The starting design is an antibody Fv directed at an Lrp/AsnC family transcriptional regulator from Streptomyces. Structures and changes in binding are all computed, and none is measured.

Target: MIRGYTAVIEDSRAGMLQAFIEIRLLGATDSDEIEGIAESIPEIEESHSIAGTSDALLKLRVRDVKHLQQVINAVRRTGKVEGTKTFIIMNTWTRATARAGTP

Starting design: VH: EVQLVESGGGLVQPGGSLRLSCVASGLTSNWYQMSWVRQAPGKGLEWVSAIVMETGTTYYSDSVKGRFTISRDSSMNTLYLQMDSLRVEDTAVYFCARGFVDILLGIPLLQFDFKYWGQGTLVTVSS VL: QSVVTQPPSVSAAPGQKVTISCSGGSFGDDNNEVSWYQQLPGTAPKLLIYDNDERASGIPDRFSGSKSGTSATLDITGLQTGDEADYYCGTWDNSLHTGVFGGGTKLTVL

The two are predicted to dock like this:
Amino acid sequence: MIRGYTAVIEDSRAGMLQAFIEIRLLGATDSDEIEGIAESIPEIEESHSIAGTSDALLKLRVRDVKHLQQVINAVRRTGKVEGTKTFIIMNTWTRATARAGTP
Amino acid sequence: EVQLVESGGGLVQPGGSLRLSCVASGLTSNWYQMSWVRQAPGKGLEWVSAIVMETGTTYYSDSVKGRFTISRDSSMNTLYLQMDSLRVEDTAVYFCARGFVDILLGIPLLQFDFKYWGQGTLVTVSS
Amino acid sequence: QSVVTQPPSVSAAPGQKVTISCSGGSFGDDNNEVSWYQQLPGTAPKLLIYDNDERASGIPDRFSGSKSGTSATLDITGLQTGDEADYYCGTWDNSLHTGVFGGGTKLTVL
């Protein structure tokens, strides 16, 4: 299985912006709704339920800041989110597995 | 249920000062913006000022810059509007309203989607 | 210095359709989305439409909005006497960091 090579290809191919969106769910919204939000928005690549002041961290890929704003609006339109905070990813480092990265 | 309740309106002479309060209940975080919106008698709505509750970032319409100060007490979900150097044209019902905000790299991106409004408080500026 | 223009009044008979227009330079930026509010006499405004065309919770589908270029519209079909109110459009201008409402449109149901 070529896991490390696949990850490198995905990271290098788009020249696109990557971002995180932290979300705070409204009131009694179930944490299972986080996956539904992510599934409904194709730009979202990962969702992470987290413990802390926010309920989830969404990782996404977009063409530019205008497209990022459209995704933020799509998250808001779900009606399940009280507020969001968004971060643009400037760089990513990933530790290769020992099998993938023969020394 | 989210509720917003304004208070502090009244009669004041031109050049005077007044402080309005808005108490929010039913909210569990401060990830939103709060605005003051006013309506002079027989006139339309005018946006006055906004604050991002978490960051304290403030915005003012040109008509009130330098005279009004918006602030908040985030521990009590309370919004304030300090109005100084009042003019007759500031006579209005003042509403507080809650809208959405996204914080992008520390920069607030406000939305004009005021789902929750208070009942309003009347400010009358006359001699 | 944003200016948003609405007709001062519109009217139509019960059961008919009315369109309320709204225009302003701030609407030309796709990120400056339009909202619509209904205000019954002596009450606070009520959100009808946000994000140009999304109905707020509990708003019937006979209310609809749209935005194209520097113009936005609110359509109300199946007019009822209870729809008689003032209607406001508005936006947050992200470039100017200011909120702006239109001057309002009085809807009369005759």

Numbering is sequential along each chain. Heavy CDR-H3 pairs through its backbone with the target strand spanning G83 to I88, while CDR-H1 lies near target R24 and E82. The light chain faces the target helix bearing N73, R76 and R77. Each mutant is compared with the reference, the best design so far, initially the starting design.

Light D51->W replaces a CDR-L2 aspartate that forms salt bridges with target R76 and R77. Swapped into the reference, it impairs predicted binding, and is dropped. The mutant cannot be placed reliably on the target, but a bulky neutral ring is probably a poor partner for two arginines that previously shared a carboxylate.

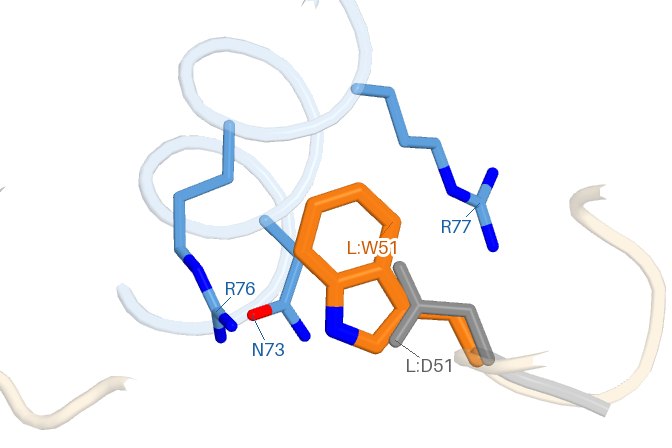
Light D51->W is shown near target N73, R76 and R77, with the old side chain gray, the new one orange and target residues blue. Only one of the repeated predictions is pictured each time, with dashes for its possible hydrogen bonds; the text goes by what most predictions agree on, which may be fewer bonds.

Heavy I103->H alters a CDR-H3 residue that hydrogen-bonds through its backbone to target T84 and T86 and rests against K85. With it in place, the modelled target is engaged about as well as before, so the reference stands. Histidine keeps all these contacts, suggesting that the backbone matters more here than the side chain.

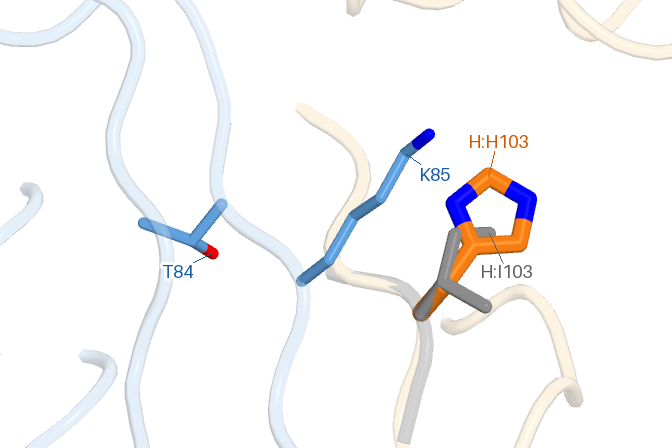
Heavy I103->H is shown beside target T84 and K85.

Heavy W31->I + light N94->R changes a CDR-H1 tryptophan covering target E22 to R24, S54 and G83 to K85, and a CDR-L3 residue with no lasting target contact. The mutant is predicted to bind more tightly and becomes the reference. Isoleucine touches only target G83 to K85, and light R94 makes no stable contact. Heavy V101 gains a backbone hydrogen bond to target T84, while heavy Q111 loses its hydrogen bond to target R76. Closer strand pairing may help, but neither mutation can be credited alone.

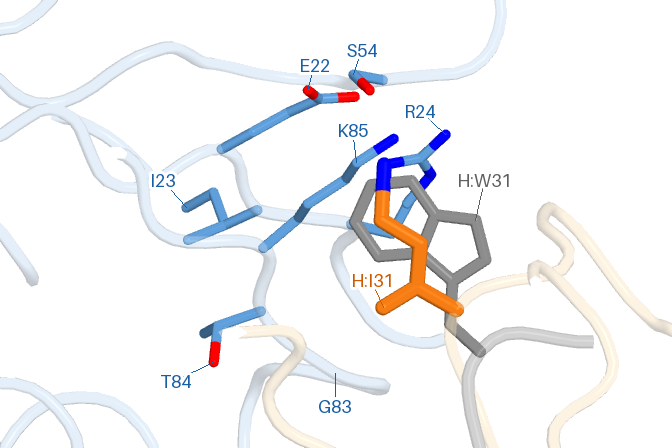
Heavy W31->I is shown among target E22 to R24, S54 and G83 to K85.

Heavy I31->E puts an acid where isoleucine lies against target G83 to K85. Given this mutation, the model expects greatly diminished binding, and isoleucine stays. No dependable bound structure emerges. Burying a carboxylate against the strand, near target E22, is plausibly costly despite the neighboring target K85.

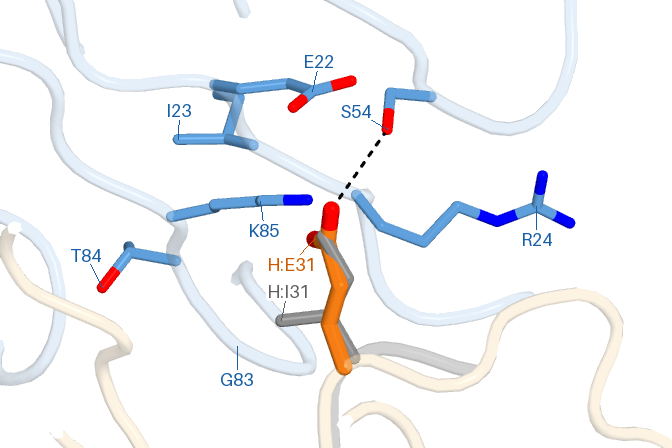
Heavy I31->E is shown among target E22 to R24, S54 and G83 to K85.

Heavy Q111->E changes a CDR-H3 glutamine resting on target R76. The swap boosts predicted binding and is carried forward. Glutamate preserves the packing and adds a salt bridge to that arginine, the likely source of the gain, since the shape hardly changes. Heavy I31 also gains a backbone hydrogen bond to target G83.

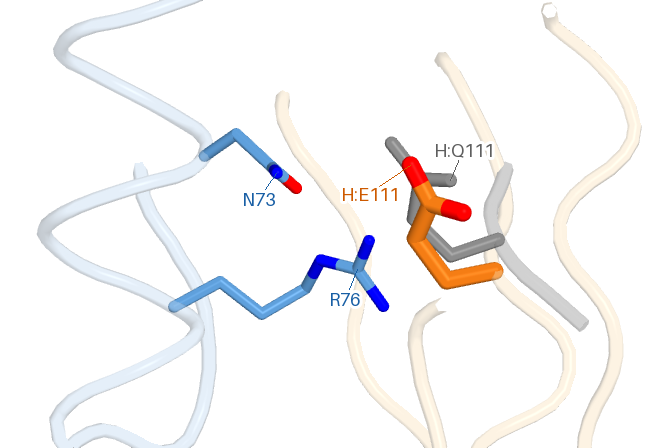
Heavy Q111->E is shown near target N73 and R76.

Heavy E111->I + heavy D113->S replaces two CDR-H3 acids that pair with target R76. With both in place, the modelled target is engaged less well, and the acids are retained. Isoleucine still touches the arginine, but serine loses contact. A new salt bridge from heavy D102 to target R76 apparently cannot make up for the pair lost.

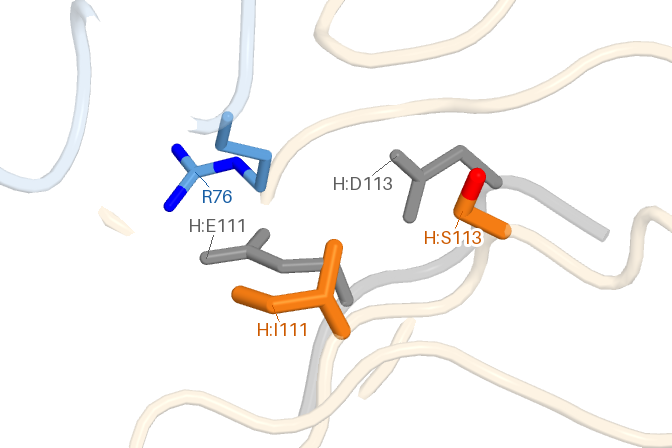
Heavy E111->I + heavy D113->S is shown around target R76.

Heavy L105->Q alters a CDR-H3 leucine that touches target I88 and bonds through its backbone to T86. The mutant is expected to bind more tightly and takes over as the reference. Glutamine keeps both contacts, reaches target F87 and hydrogen-bonds to the I88 backbone. Its amide probably satisfies an exposed polar group on the strand, which leucine cannot do.

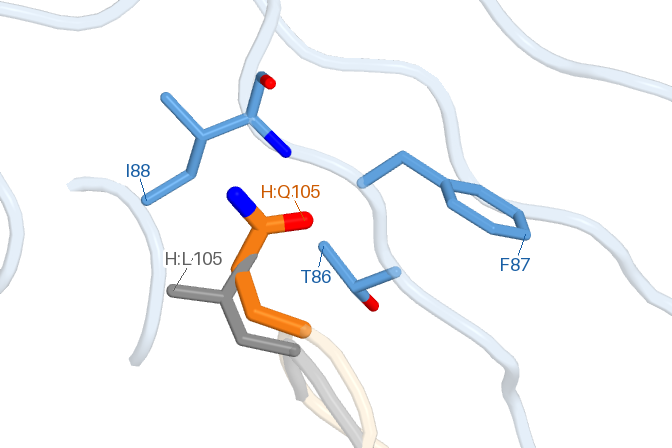
Heavy L105->Q is shown alongside target T86, F87 and I88.

Heavy T28->Q + heavy D102->Q changes a CDR-H1 threonine grazing target R24 and a CDR-H3 aspartate that touches target I72 and hydrogen-bonds to T84 and T86. The model expects essentially unaltered binding, and neither is kept. Heavy Q28 brushes target R24 and T53, while heavy Q102 retains only the I72 contact. The lost hydrogen bonds may be dispensable, or offset by new contacts such as heavy K115 with target L26.

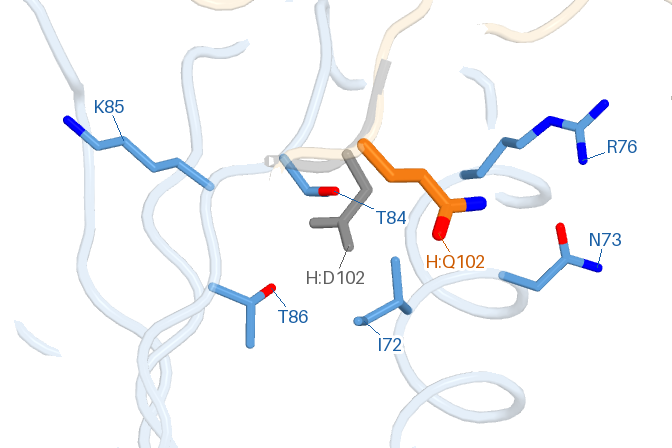
Heavy D102->Q is shown among target I72, N73, R76 and T84 to T86.

Heavy I31->W restores the original residue where isoleucine lies along target G83 to K85 and bonds to the G83 backbone. The swap does not appreciably alter predicted binding, so isoleucine remains. Tryptophan recovers its broad footprint, but the backbone bonds from heavy 31 and V101 to the strand disappear. Wider packing and strand pairing seem to balance, which cautions against crediting the earlier gain to isoleucine alone.

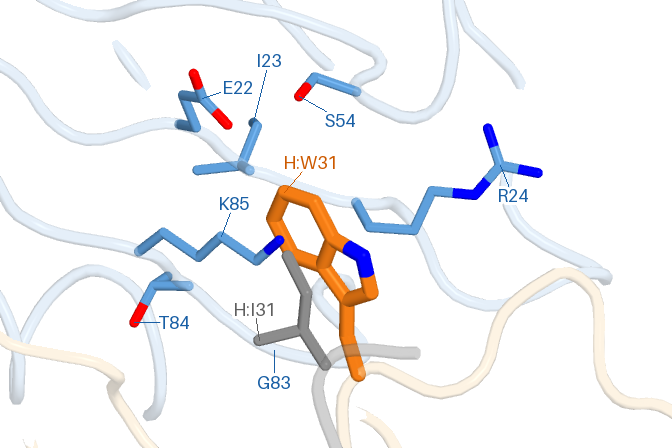
Heavy I31->W is shown among target E22 to R24, S54 and G83 to K85.

Heavy S29->T adds a methyl group to a CDR-H1 serine lying against target R24. In the model, the target is engaged about as well as by the reference, which is unchanged. Threonine makes the same contact, and its methyl apparently adds little.

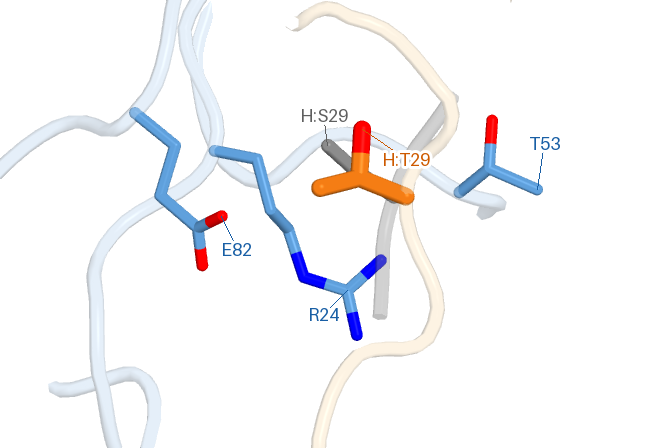
Heavy S29->T is shown near target R24, T53 and E82.

Heavy R98->N + heavy D102->T replaces a CDR-H3 arginine paired with target E82 and the aspartate that hydrogen-bonds to target T84 and T86. The mutant is predicted to bind more loosely and is set aside. Asparagine scarcely reaches target E82, and threonine touches only target I72. Since an earlier mutant tolerates losing the same hydrogen bonds, position 98 may contribute, but the effects are not separated.

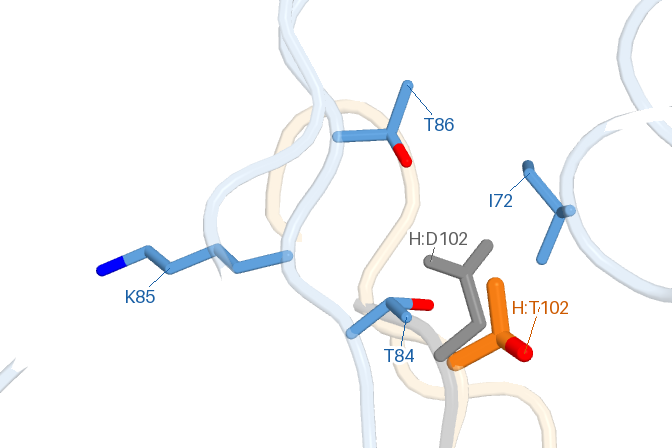
Heavy D102->T is shown near target I72 and T84 to T86.

Heavy I31->T shortens the side chain lying along target G83 to K85. The model expects much the same binding, and the reference holds. Threonine touches target G83 and T84 but loses K85 and the backbone bond to G83, while heavy E54 gains packing against target K85. The site appears to accept uncharged residues of quite different sizes.

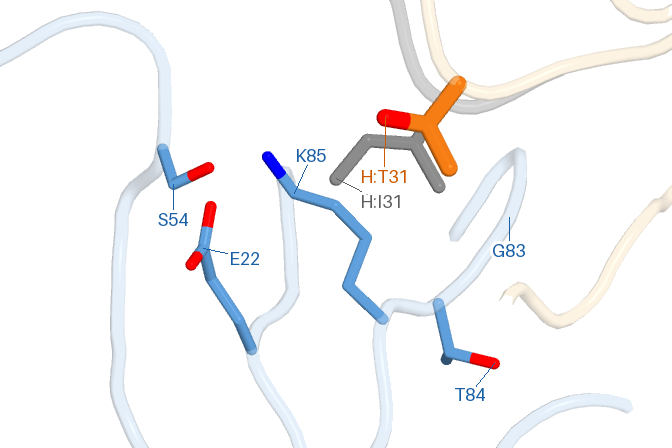
Heavy I31->T is shown among target E22, S54 and G83 to K85.

Heavy N30->E + heavy I31->K changes a CDR-H1 asparagine that only skims target R24, along with the isoleucine on the target strand. Together they impair predicted binding and are discarded. Glutamate makes no persistent contact. Lysine forms a salt bridge with target E22 and a hydrogen bond with S54, but leaves T84 and K85. These bonds may not repay the cost of partly burying a charge, although heavy E30 could also be responsible.

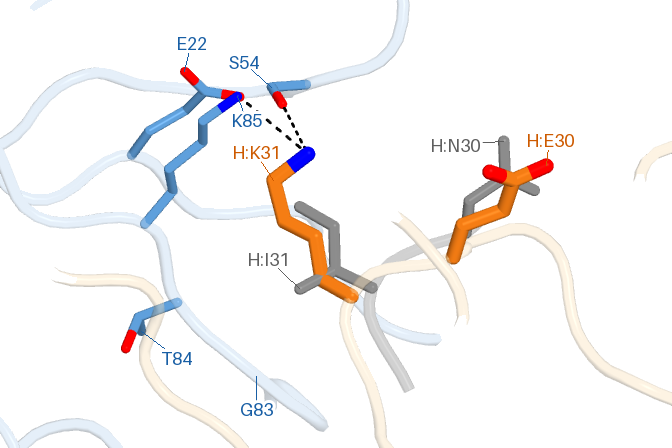
Heavy N30->E + heavy I31->K is shown near target E22, S54 and G83 to K85.

Heavy Q105->Y replaces the glutamine that touches target F87 and I88 and bonds to the backbone of T86 and I88. With tyrosine in place, the modelled target is engaged less well, so glutamine stays. Tyrosine keeps the bond to target T86 and the packing on I88, but loses the rest. Like leucine, it lacks the amide that appears to suit this site.

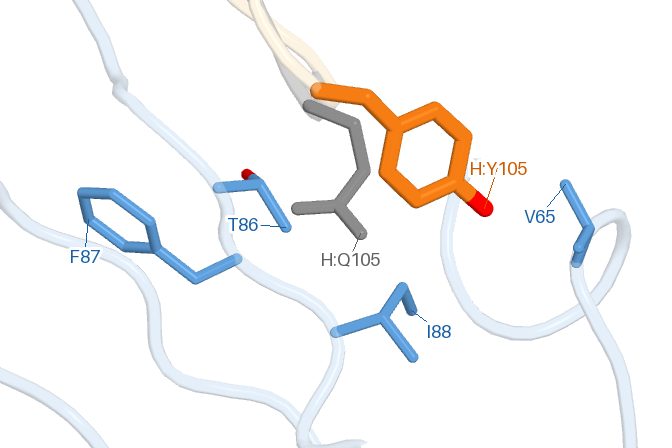
Heavy Q105->Y is shown near target V65 and T86 to I88.

Heavy R98->L + light E54->W changes two residues that form salt bridges, with target E82 and R77 respectively. The mutant is predicted to bind more tightly and becomes the reference. Both bridges go, but leucine still lies against target E82 and CDR-L2 tryptophan against R77. Heavy K115 now pairs with target E82, heavy Y32 touches it, and heavy F100 reaches target I72. Better packing with a replacement charge partner could explain the gain, though neither mutation is tested alone.

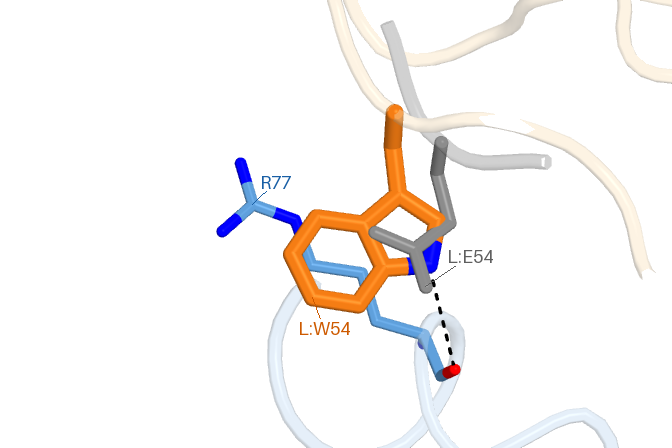
Light E54->W is shown beside target R77.

Heavy F100->S removes a CDR-H3 ring nestled among target I72, R76 and E82 to T84. The model expects sharply diminished binding, and phenylalanine is retained. Serine touches only target R76, and heavy Y32 and L98 lose their packing on target E82. New hydrogen bonds from heavy T28 and S29 to that glutamate seem a poor substitute for a ring spanning helix and strand.

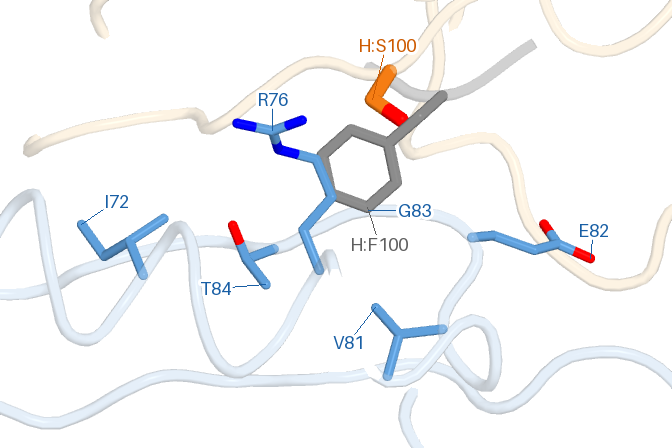
Heavy F100->S is shown among target I72, R76 and V81 to T84.

Heavy Y32->M + heavy K115->E alters a CDR-H1 tyrosine resting on target E82 and the CDR-H3 lysine paired with it. The swap impairs predicted binding and is not kept. Methionine only grazes target E82, and the new glutamate has no regular contact. Lost packing and an acid placed near another acid may both contribute.

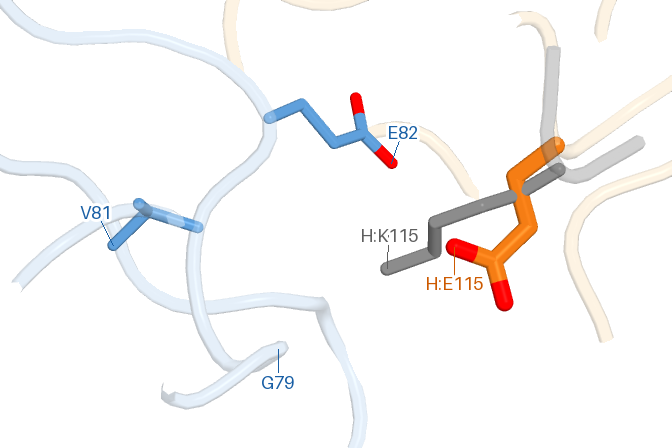
Heavy K115->E is shown near target G79, V81 and E82.

The best design carries heavy W31->I + R98->L + L105->Q + Q111->E and light E54->W + N94->R. It is predicted to bind far better than the starting design, with a confidently modelled interface.

Final design: VH: EVQLVESGGGLVQPGGSLRLSCVASGLTSNIYQMSWVRQAPGKGLEWVSAIVMETGTTYYSDSVKGRFTISRDSSMNTLYLQMDSLRVEDTAVYFCALGFVDILQGIPLLEFDFKYWGQGTLVTVSS VL: QSVVTQPPSVSAAPGQKVTISCSGGSFGDDNNEVSWYQQLPGTAPKLLIYDNDWRASGIPDRFSGSKSGTSATLDITGLQTGDEADYYCGTWDRSLHTGVFGGGTKLTVL

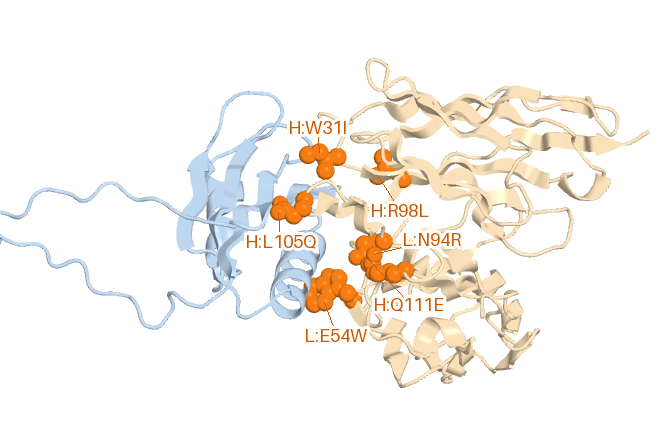
The final complex is shown with the target pale blue, the binder pale orange and side chains differing from the start as orange spheres.

The predictions favor a binder that pairs its backbone with the target strand and sets an aromatic ring, heavy F100, between that strand and the helix. Heavy 105 does best with glutamine, which reaches the target I88 backbone, while heavy 103 accepts isoleucine or histidine. Target R76 and R77 call for acids at heavy 111 and light 51, and probably heavy 113, with tryptophan at light 54 able to lie against R77. Target E82 is best served by heavy Y32 and L98 for packing and heavy K115 for charge, though these are tested only in combinations. Heavy 31 suits uncharged residues, large or small. The predictions argue against charge at heavy 31, especially an acid, against shrinking heavy F100 to serine, and against removing the acids around target R76 or reversing the charge beside target E82.